The target is an Hsp20/alpha crystallin family protein from a Gammaproteobacteria bacterium, and the sequence used here may be just one domain of it. The site combines a helix near its N-terminus with a patch of beta strands and their adjoining loops.

Target sequence: MWAQALEMLGEADRLQRRFFTGTEARGRHVPVWEPPVDIFSDGDDIWLFFAVPGVSTEQTEVSVDESGAIVVRGERRLPLPARSGSIRRLEIPHGRFERRVPLPPGRFELFARQLDRGCLVIGLRRIA

The binder is a 63-residue minibinder made of two helices joined by a loop.

Starting sequence: SYLERRKEELMARLSELMAELRDVYARAENGTGYIPSEHARINREMNEVKAQLRQVLAEMAAQ

Co-folded model of the target and the binder:
């Protein structure tokens, strides 16, 4: 009956919005900043270093878009010191972030996902 | 009816793809081989099936 189909469509929507870190689906489009990324090649390996200072693994999500590009999302919150004072300078972007990195042709397997001294590090290895 | 049979086929296909997607997530969590292109393929196929299922439901509602 229609109720079952509509429920399944809703479940599919929620499942597709889930990233492998278990984060919730995004609700509405909000302003995002783009972390800088350094990209290195080493034989069959591609290394991505995203600058996300102070962000924990639980605050990052790694996925893919329709074209097969790697998509990194998350939220960088302002440091939580007491806020009774004043901000003198605020230059490091904060709030939600998203960065898309296209991959070259081929099949890749993610072999590394870690935080290293303020960078989210993604390692991808060509497997075909 | 044709529409009812089509709906059942699409729901079955969507269920299969959802299981594949859950497996992709499980592999990623366990570190045993997340492949971005596989994830992208599953999402594309799911989007196609979802669109077709929504169309069938709309056609059934119009009768």
């Amino acid at each position: 009956m229609w109720a079952q189909a509509l429920e399944m469509l809703g479940e599919a929507d929620r499942l597709q919005r889930r990233f492998f870190t278990g984060t919730e689906a995004r609700g509405r489009h909000v302003p995002v900043w783009e972390p800088p990324v350094d990209i290195f090649s080493d034989g069959d390996d591609i290394w991505l270093f995203f600058a996300v200072p102070g962000v924990s693994t639980e605050q990052t999500e790694v996925s893919v878009d329709e074209s097969g590009a790697i998509v990194v999302r998350g939220e960088r919150r302002l440091p939580l010191p007491a806020r009774s004072g004043s901000i003198r300078r605020l230059e490091i972007p904060h709030g939600r972030f998203e960065r898309r990195v296209p991959l070259p042709p081929g099949r890749f397997e993610l072999f590394a996902r870690q935080l290293d001294r303020g960078c989210l590090v993604i390692g991808l290895r060509r497997i075909a | 009816s044709y529409l009812e049979r089509r709906k059942e086929e699409l729901m079955a296909r969507l269920s299969e793809l959802m299981a594949e997607l859950r497996d992709v997530y499980a592999r990623a969590e366990n570190g045993t081989g997340y492949i971005p292109s596989e994830h992208a393929r599953i999402n594309r196929e799911m989007n196609e099936v979802k669109a077709q299922l929504r169309q069938v439901l709309a056609e059934m509602a119009a009768q």

All structures and binding effects described here are computed predictions, not measurements. Each variant is made from, and compared with, the best design so far, which we call the working design.

We begin with L14K and A61Y together. This variant's affinity is estimated to be lower than that of the starting design. Leu14, in the binder's first helix, lies against target Met8 and Ala12, while Ala61, in the second, touches target Trp2. The variant has no reliable pose. A charge in a nonpolar contact is a plausible cost, but the tyrosine could also contribute.

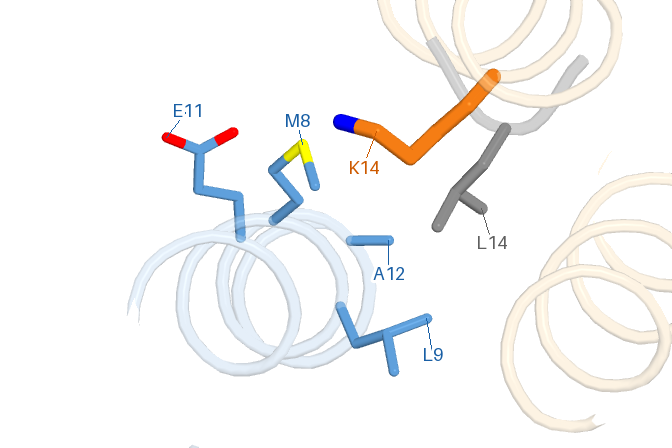
L14K near target Met8, Leu9, Glu11 and Ala12, with the old side chain in gray, the new one in orange and target residues in blue. Dashes in these pictures mark polar contacts in a single prediction; the text counts only contacts that most of the models share.

N43L, in the second helix, is predicted to improve binding. Asn43 hydrogen-bonds to target Gln16, and leucine packs against that residue instead. Binder Asn47 gains a hydrogen bond to target Glu66, and binder Ala40 moves its contact from Val64 to Glu66. Nonpolar packing seems to suit this spot better than the original hydrogen bond. N43L enters the working design.

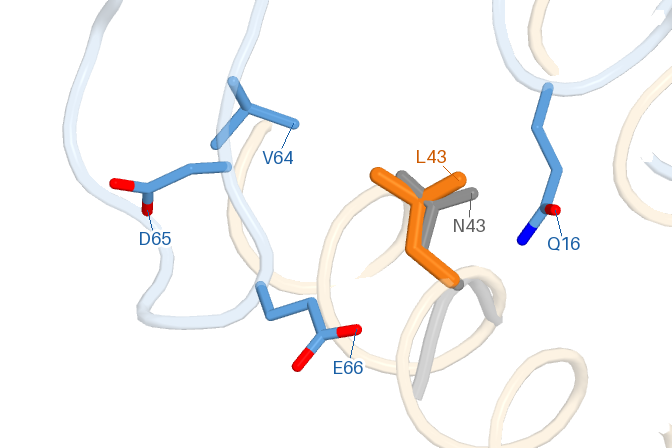
N43L with target Gln16, Val64, Asp65 and Glu66.

Note on K50Q: predicted binding falls steeply. Lys50, in the second helix, packs against target Leu9, forms a salt bridge with Asp13 and hydrogen-bonds to Gln16. Glutamine keeps only the Leu9 contact. Being shorter and neutral, it apparently cannot replace lysine's charged tip, so Lys50 stays.

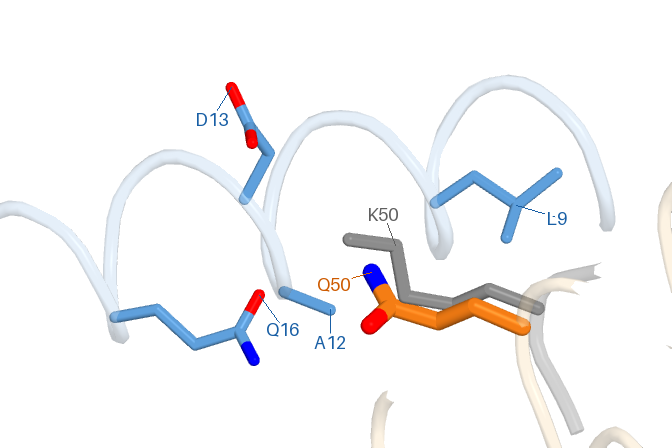
K50Q with target Leu9, Ala12, Asp13 and Gln16.

The variant with T32Y and A40N has an estimated affinity far below that of the working design. In the loop, Thr32 grazes target Glu109, whereas tyrosine finds no lasting partner. The binder shifts, and position 40 leaves target Glu66 for Arg89 and Leu90, hydrogen-bonding to the latter's backbone. Binder Gly33 and Tyr34 lose their backbone hydrogen bonds to target Glu109 and Leu110. The new contacts seem a poor exchange for that anchoring.

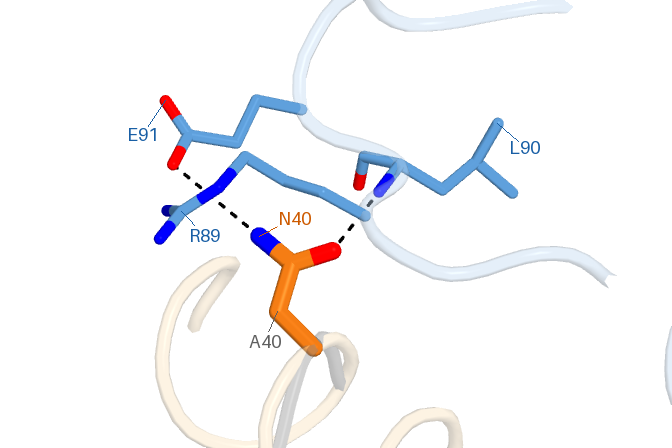
A40N with target Arg89, Leu90 and Glu91, the old binder superimposed on the new pose.

P36L with A40R is expected to impair binding severely. Pro36, at the start of the second helix, nestles among target Ile70, Leu103 and Leu124, and Ala40 rests against Glu66. No dependable placement emerges for the variant. Both new side chains are larger, so crowding is one possible cause.

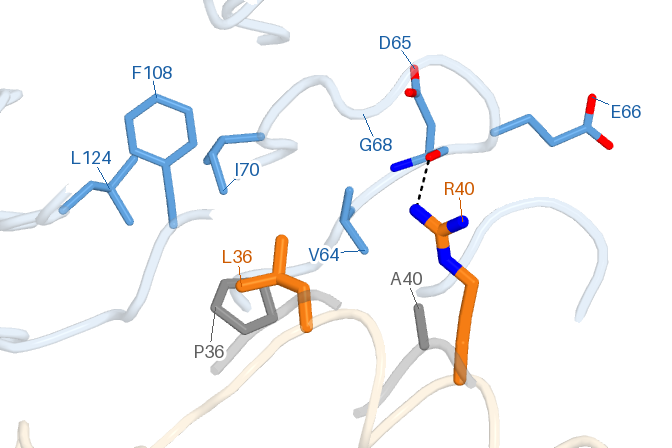
P36L and A40R with target Val64, Asp65, Glu66, Gly68, Ile70, Phe108 and Leu124.

For E4K, A28T and E29I, all in the first helix, predicted binding drops sharply. Beforehand, Glu4 only brushes target Met1, Ala28 has no steady partner, and Glu29 forms a salt bridge with target Arg18. Isoleucine cannot make that bridge, but the variant's pose is too uncertain to show which change matters.

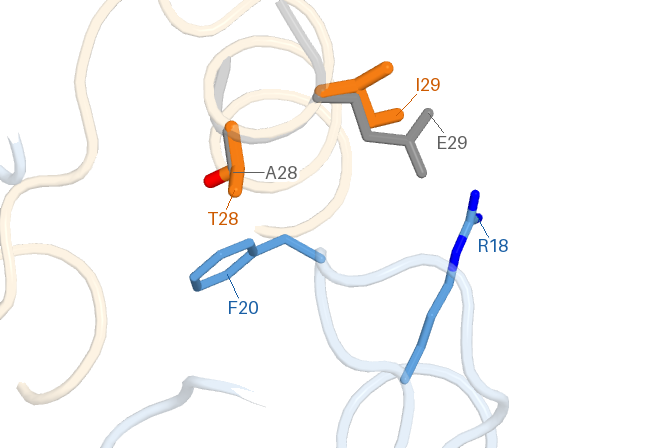
E29I and A28T with target Arg18 and Phe20, the variant superimposed on the earlier pose.

With A40Y and L53W, affinity is estimated to be much lower than the working design's. Two large aromatics replace Ala40, against target Glu66, and Leu53, against target Leu9, and the complex can no longer be modelled with confidence. Excess bulk may be responsible, at either position or both.

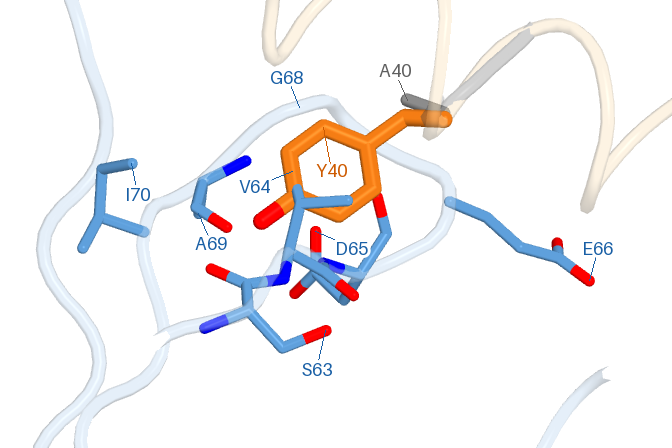
A40Y with target residues including Val64, Glu66 and Ile70, the variant superimposed on the earlier pose.

E4D with Y25N is predicted to improve binding. Asp4 gives up the faint contact with target Met1. Tyr25, in the first helix, packs against target Leu15 and Arg18 and hydrogen-bonds to the backbone of Leu15 and Gln16, while asparagine retains only the Arg18 contact. Binder Leu43 also loses touch with Gln16. In return, binder Ala28 gains a backbone hydrogen bond to target Arg113, and His39 meets target Ser63. Perhaps the binder settles closer to the strands, though the contacts do not clearly explain the gain. Both changes are carried forward.

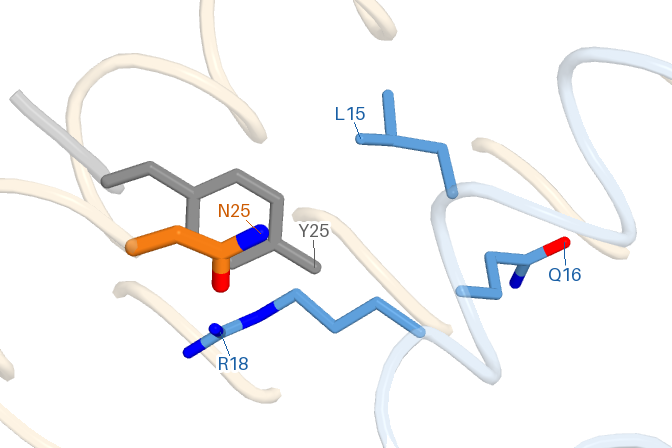
Y25N with target Leu15, Gln16 and Arg18.

Note on E29K: predicted binding stays about level. The salt bridge to target Arg18 disappears, the lysine just grazes target Arg113, and binder Leu53 picks up target Ala5. Since reversing the charge has so little effect, the bridge appears dispensable here. The working design keeps Glu29.

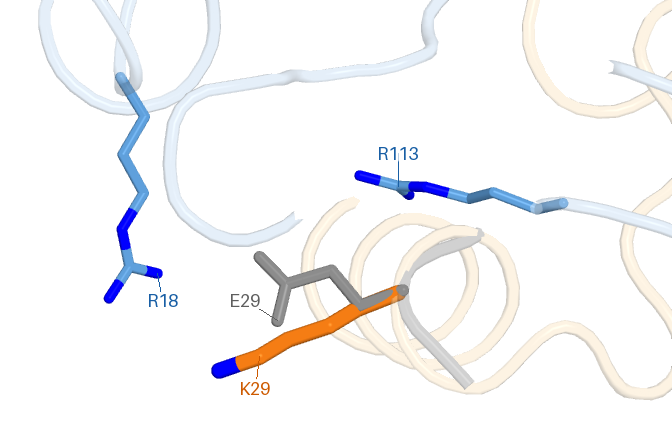
E29K with target Arg18 and Arg113.

The L14G variant's affinity is estimated to be far lower than that of the working design. Leucine covers target Met8 and Ala12, but glycine hardly reaches Met8. Contacts gained elsewhere, including a hydrogen bond from binder Asn25 to the target's Leu15 backbone, do not compensate. Glycine removes packing and tends to destabilize helices. Together with the earlier lysine variant, this suggests that position 14 needs a substantial nonpolar side chain.

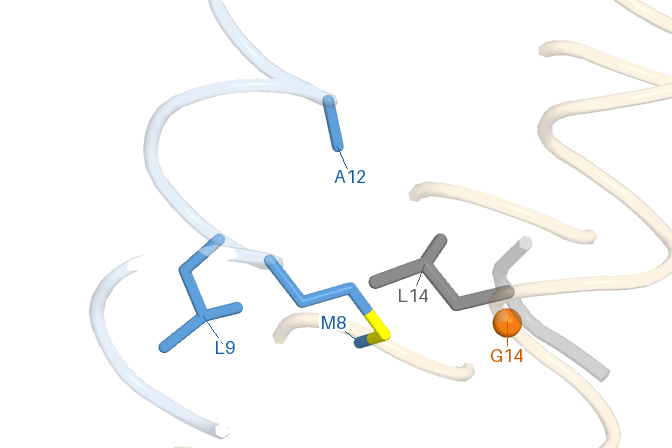
L14G with target Met8, Leu9 and Ala12.

A28Q, G31I and I35M together are expected to improve binding. Where Ala28 offers only a backbone hydrogen bond to target Arg113, glutamine bonds to Arg113 and to the backbone of Val62, also packing against that valine. In the loop, Gly31 scarcely touches target Leu110, but isoleucine spreads across Leu110, Phe111, Ala112 and Arg113. Met35 keeps Ile35's contacts with target Glu109 and Ile127 while losing Arg107, and binder Leu43 regains Gln16. Fuller coverage of the strands is a likely explanation. All three join the working design.

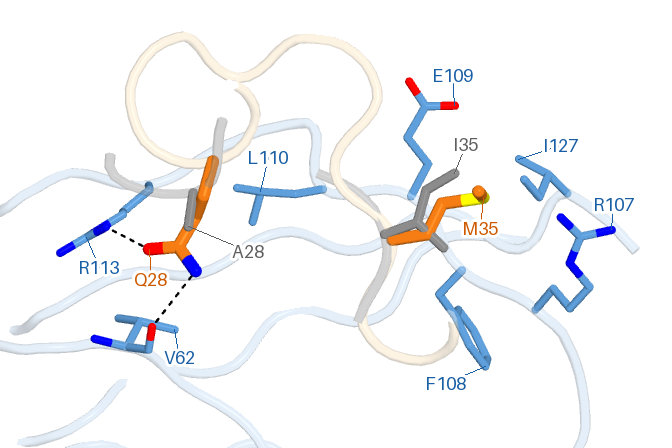
I35M and A28Q with target Val62, Arg107, Phe108, Glu109, Leu110, Arg113 and Ile127.

With the reversion Q28A, predicted binding goes down. Alanine loses the contacts with target Val62 and Arg113 and only skims Leu110. This isolates one of the three preceding changes and indicates that Gln28 contributes in its own right, presumably by spanning two strands with its long polar side chain. Gln28 stays.

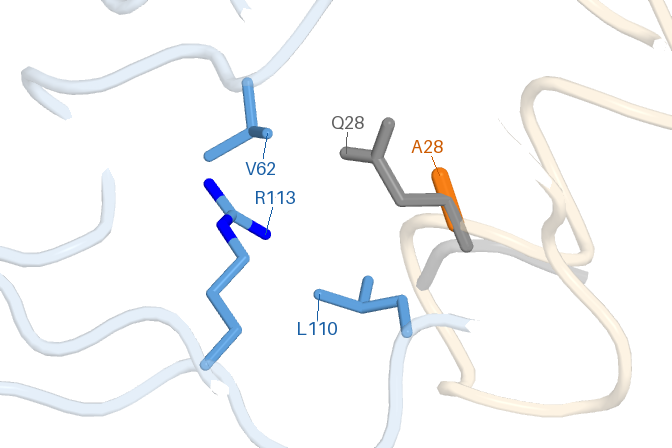
Q28A with target Val62, Leu110 and Arg113.

The variant with I31N and R44Y has a much lower estimated affinity than the working design. Polar asparagine replaces the isoleucine lying over target Leu110 through Arg113, and tyrosine replaces the second-helix arginine resting on acidic Glu66. The resulting pose is unreliable, and either change could be the cause.

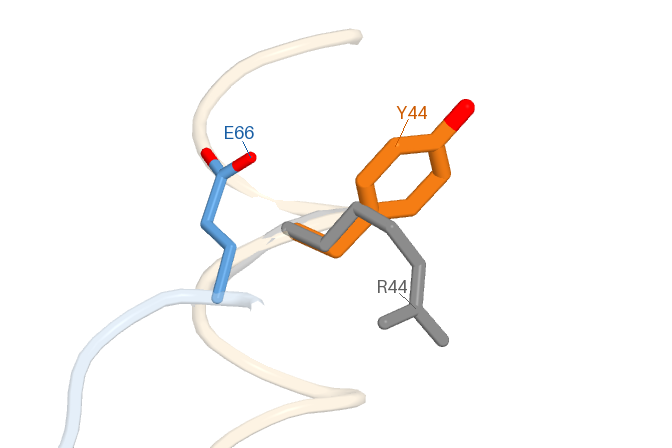
R44Y with target Glu66, the variant superimposed on the earlier pose.

M35R, R44K and L53I together are predicted to weaken binding greatly. The original residues touch target Glu109 and Ile127, Glu66, and Leu9, respectively, but the variant has no trustworthy pose. A charge beside Ile127 may be unfavorable, although the two conservative changes cannot be cleared.

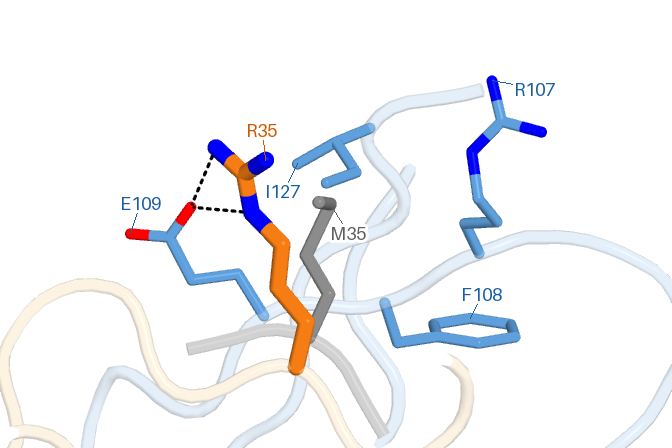
M35R with target Arg107, Phe108, Glu109 and Ile127.

Note on Y34M: predicted binding falls steeply. Tyr34, in the loop, packs against target Leu110 and pairs with it backbone to backbone. Methionine has the same backbone groups, yet the binder no longer docks convincingly. We can infer that the side chain matters, perhaps because the ring holds the loop in position. Tyr34 stays.

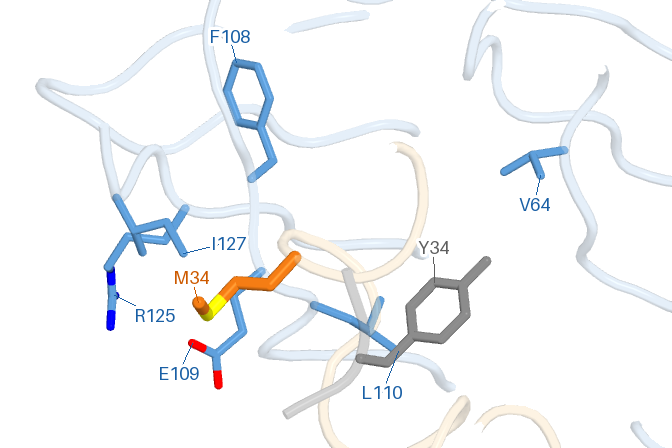
Y34M with target Val64, Phe108, Glu109, Leu110, Arg125 and Ile127, the variant superimposed on the earlier pose.

The R22Y variant's affinity is estimated to be far below that of the working design. Arg22, in the first helix, forms a salt bridge with target Glu11 and lies along Leu15. With tyrosine, the binder's placement is uncertain. A rigid, neutral ring seems a poor substitute for a flexible chain with a positive tip, so Arg22 stays.

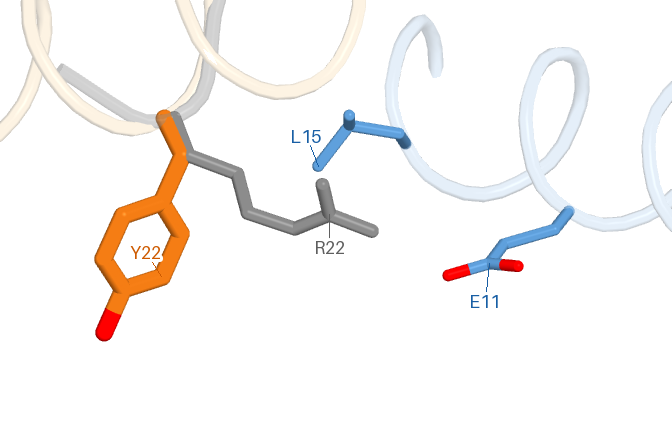
R22Y with target Glu11 and Leu15, the variant superimposed on the earlier pose.

K7N with P36A is expected to impair binding severely. Lys7, in the first helix, has only a glancing contact with target Met1, while Pro36 sits among target Ile70, Leu103, Phe108 and Leu124. No credible pose results. Proline's fit and rigidity look like the greater loss, consistent with the earlier leucine variant, but position 36 is never changed alone.

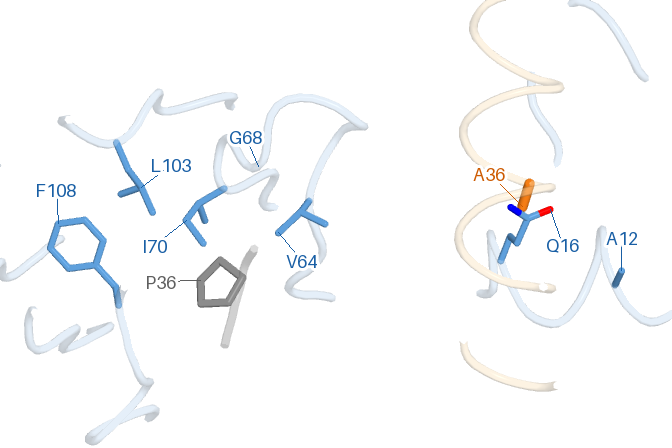
P36A with target residues including Ile70, Leu103 and Phe108, the variant superimposed on the earlier pose.

The best design overall is therefore the working design carrying E4D, Y25N, A28Q, G31I, I35M and N43L. It is predicted to bind far better than the starting design, and its interface is modelled with confidence.

Final sequence: SYLDRRKEELMARLSELMAELRDVNARQENITGYMPSEHARILREMNEVKAQLRQVLAEMAAQ

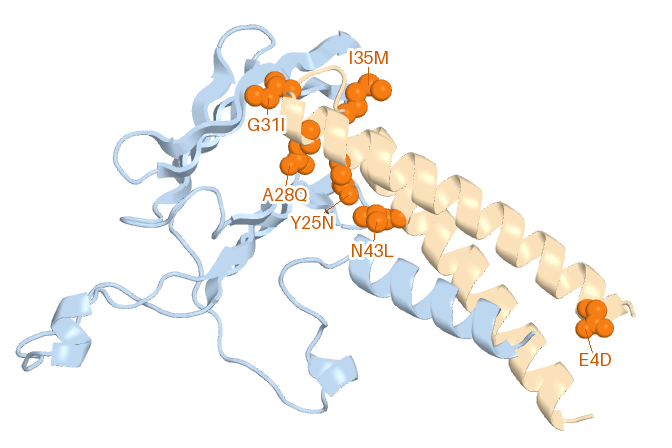
The final complex, with the target in pale blue, the binder in pale orange and side chains that differ from the start as orange spheres.

What does this target want from a binder? Along its helix, the predictions favor a nonpolar face with well-placed positive charges: binder Leu14 against Met8 and Ala12, Arg22 beside Glu11, and Lys50 reaching Asp13 and Gln16. Binder Met11, Met18, Leu21, Met46, Leu53 and Leu57 extend that face, though none is tested alone. Leucine is preferred to asparagine at position 43, between target Gln16 and Val64.

On the strands, the predictions favor Gln28 bridging target Val62 and Arg113, and Tyr34 against Leu110 with the loop's backbone hydrogen bonds intact. Combined changes give less certain support to nonpolar residues at 31 and 35, proline at 36 and a small side chain at 40. They argue against enlarging position 40, while single changes argue against stripping the side chain from 14, neutralizing 22 or 50, or removing the ring at 34.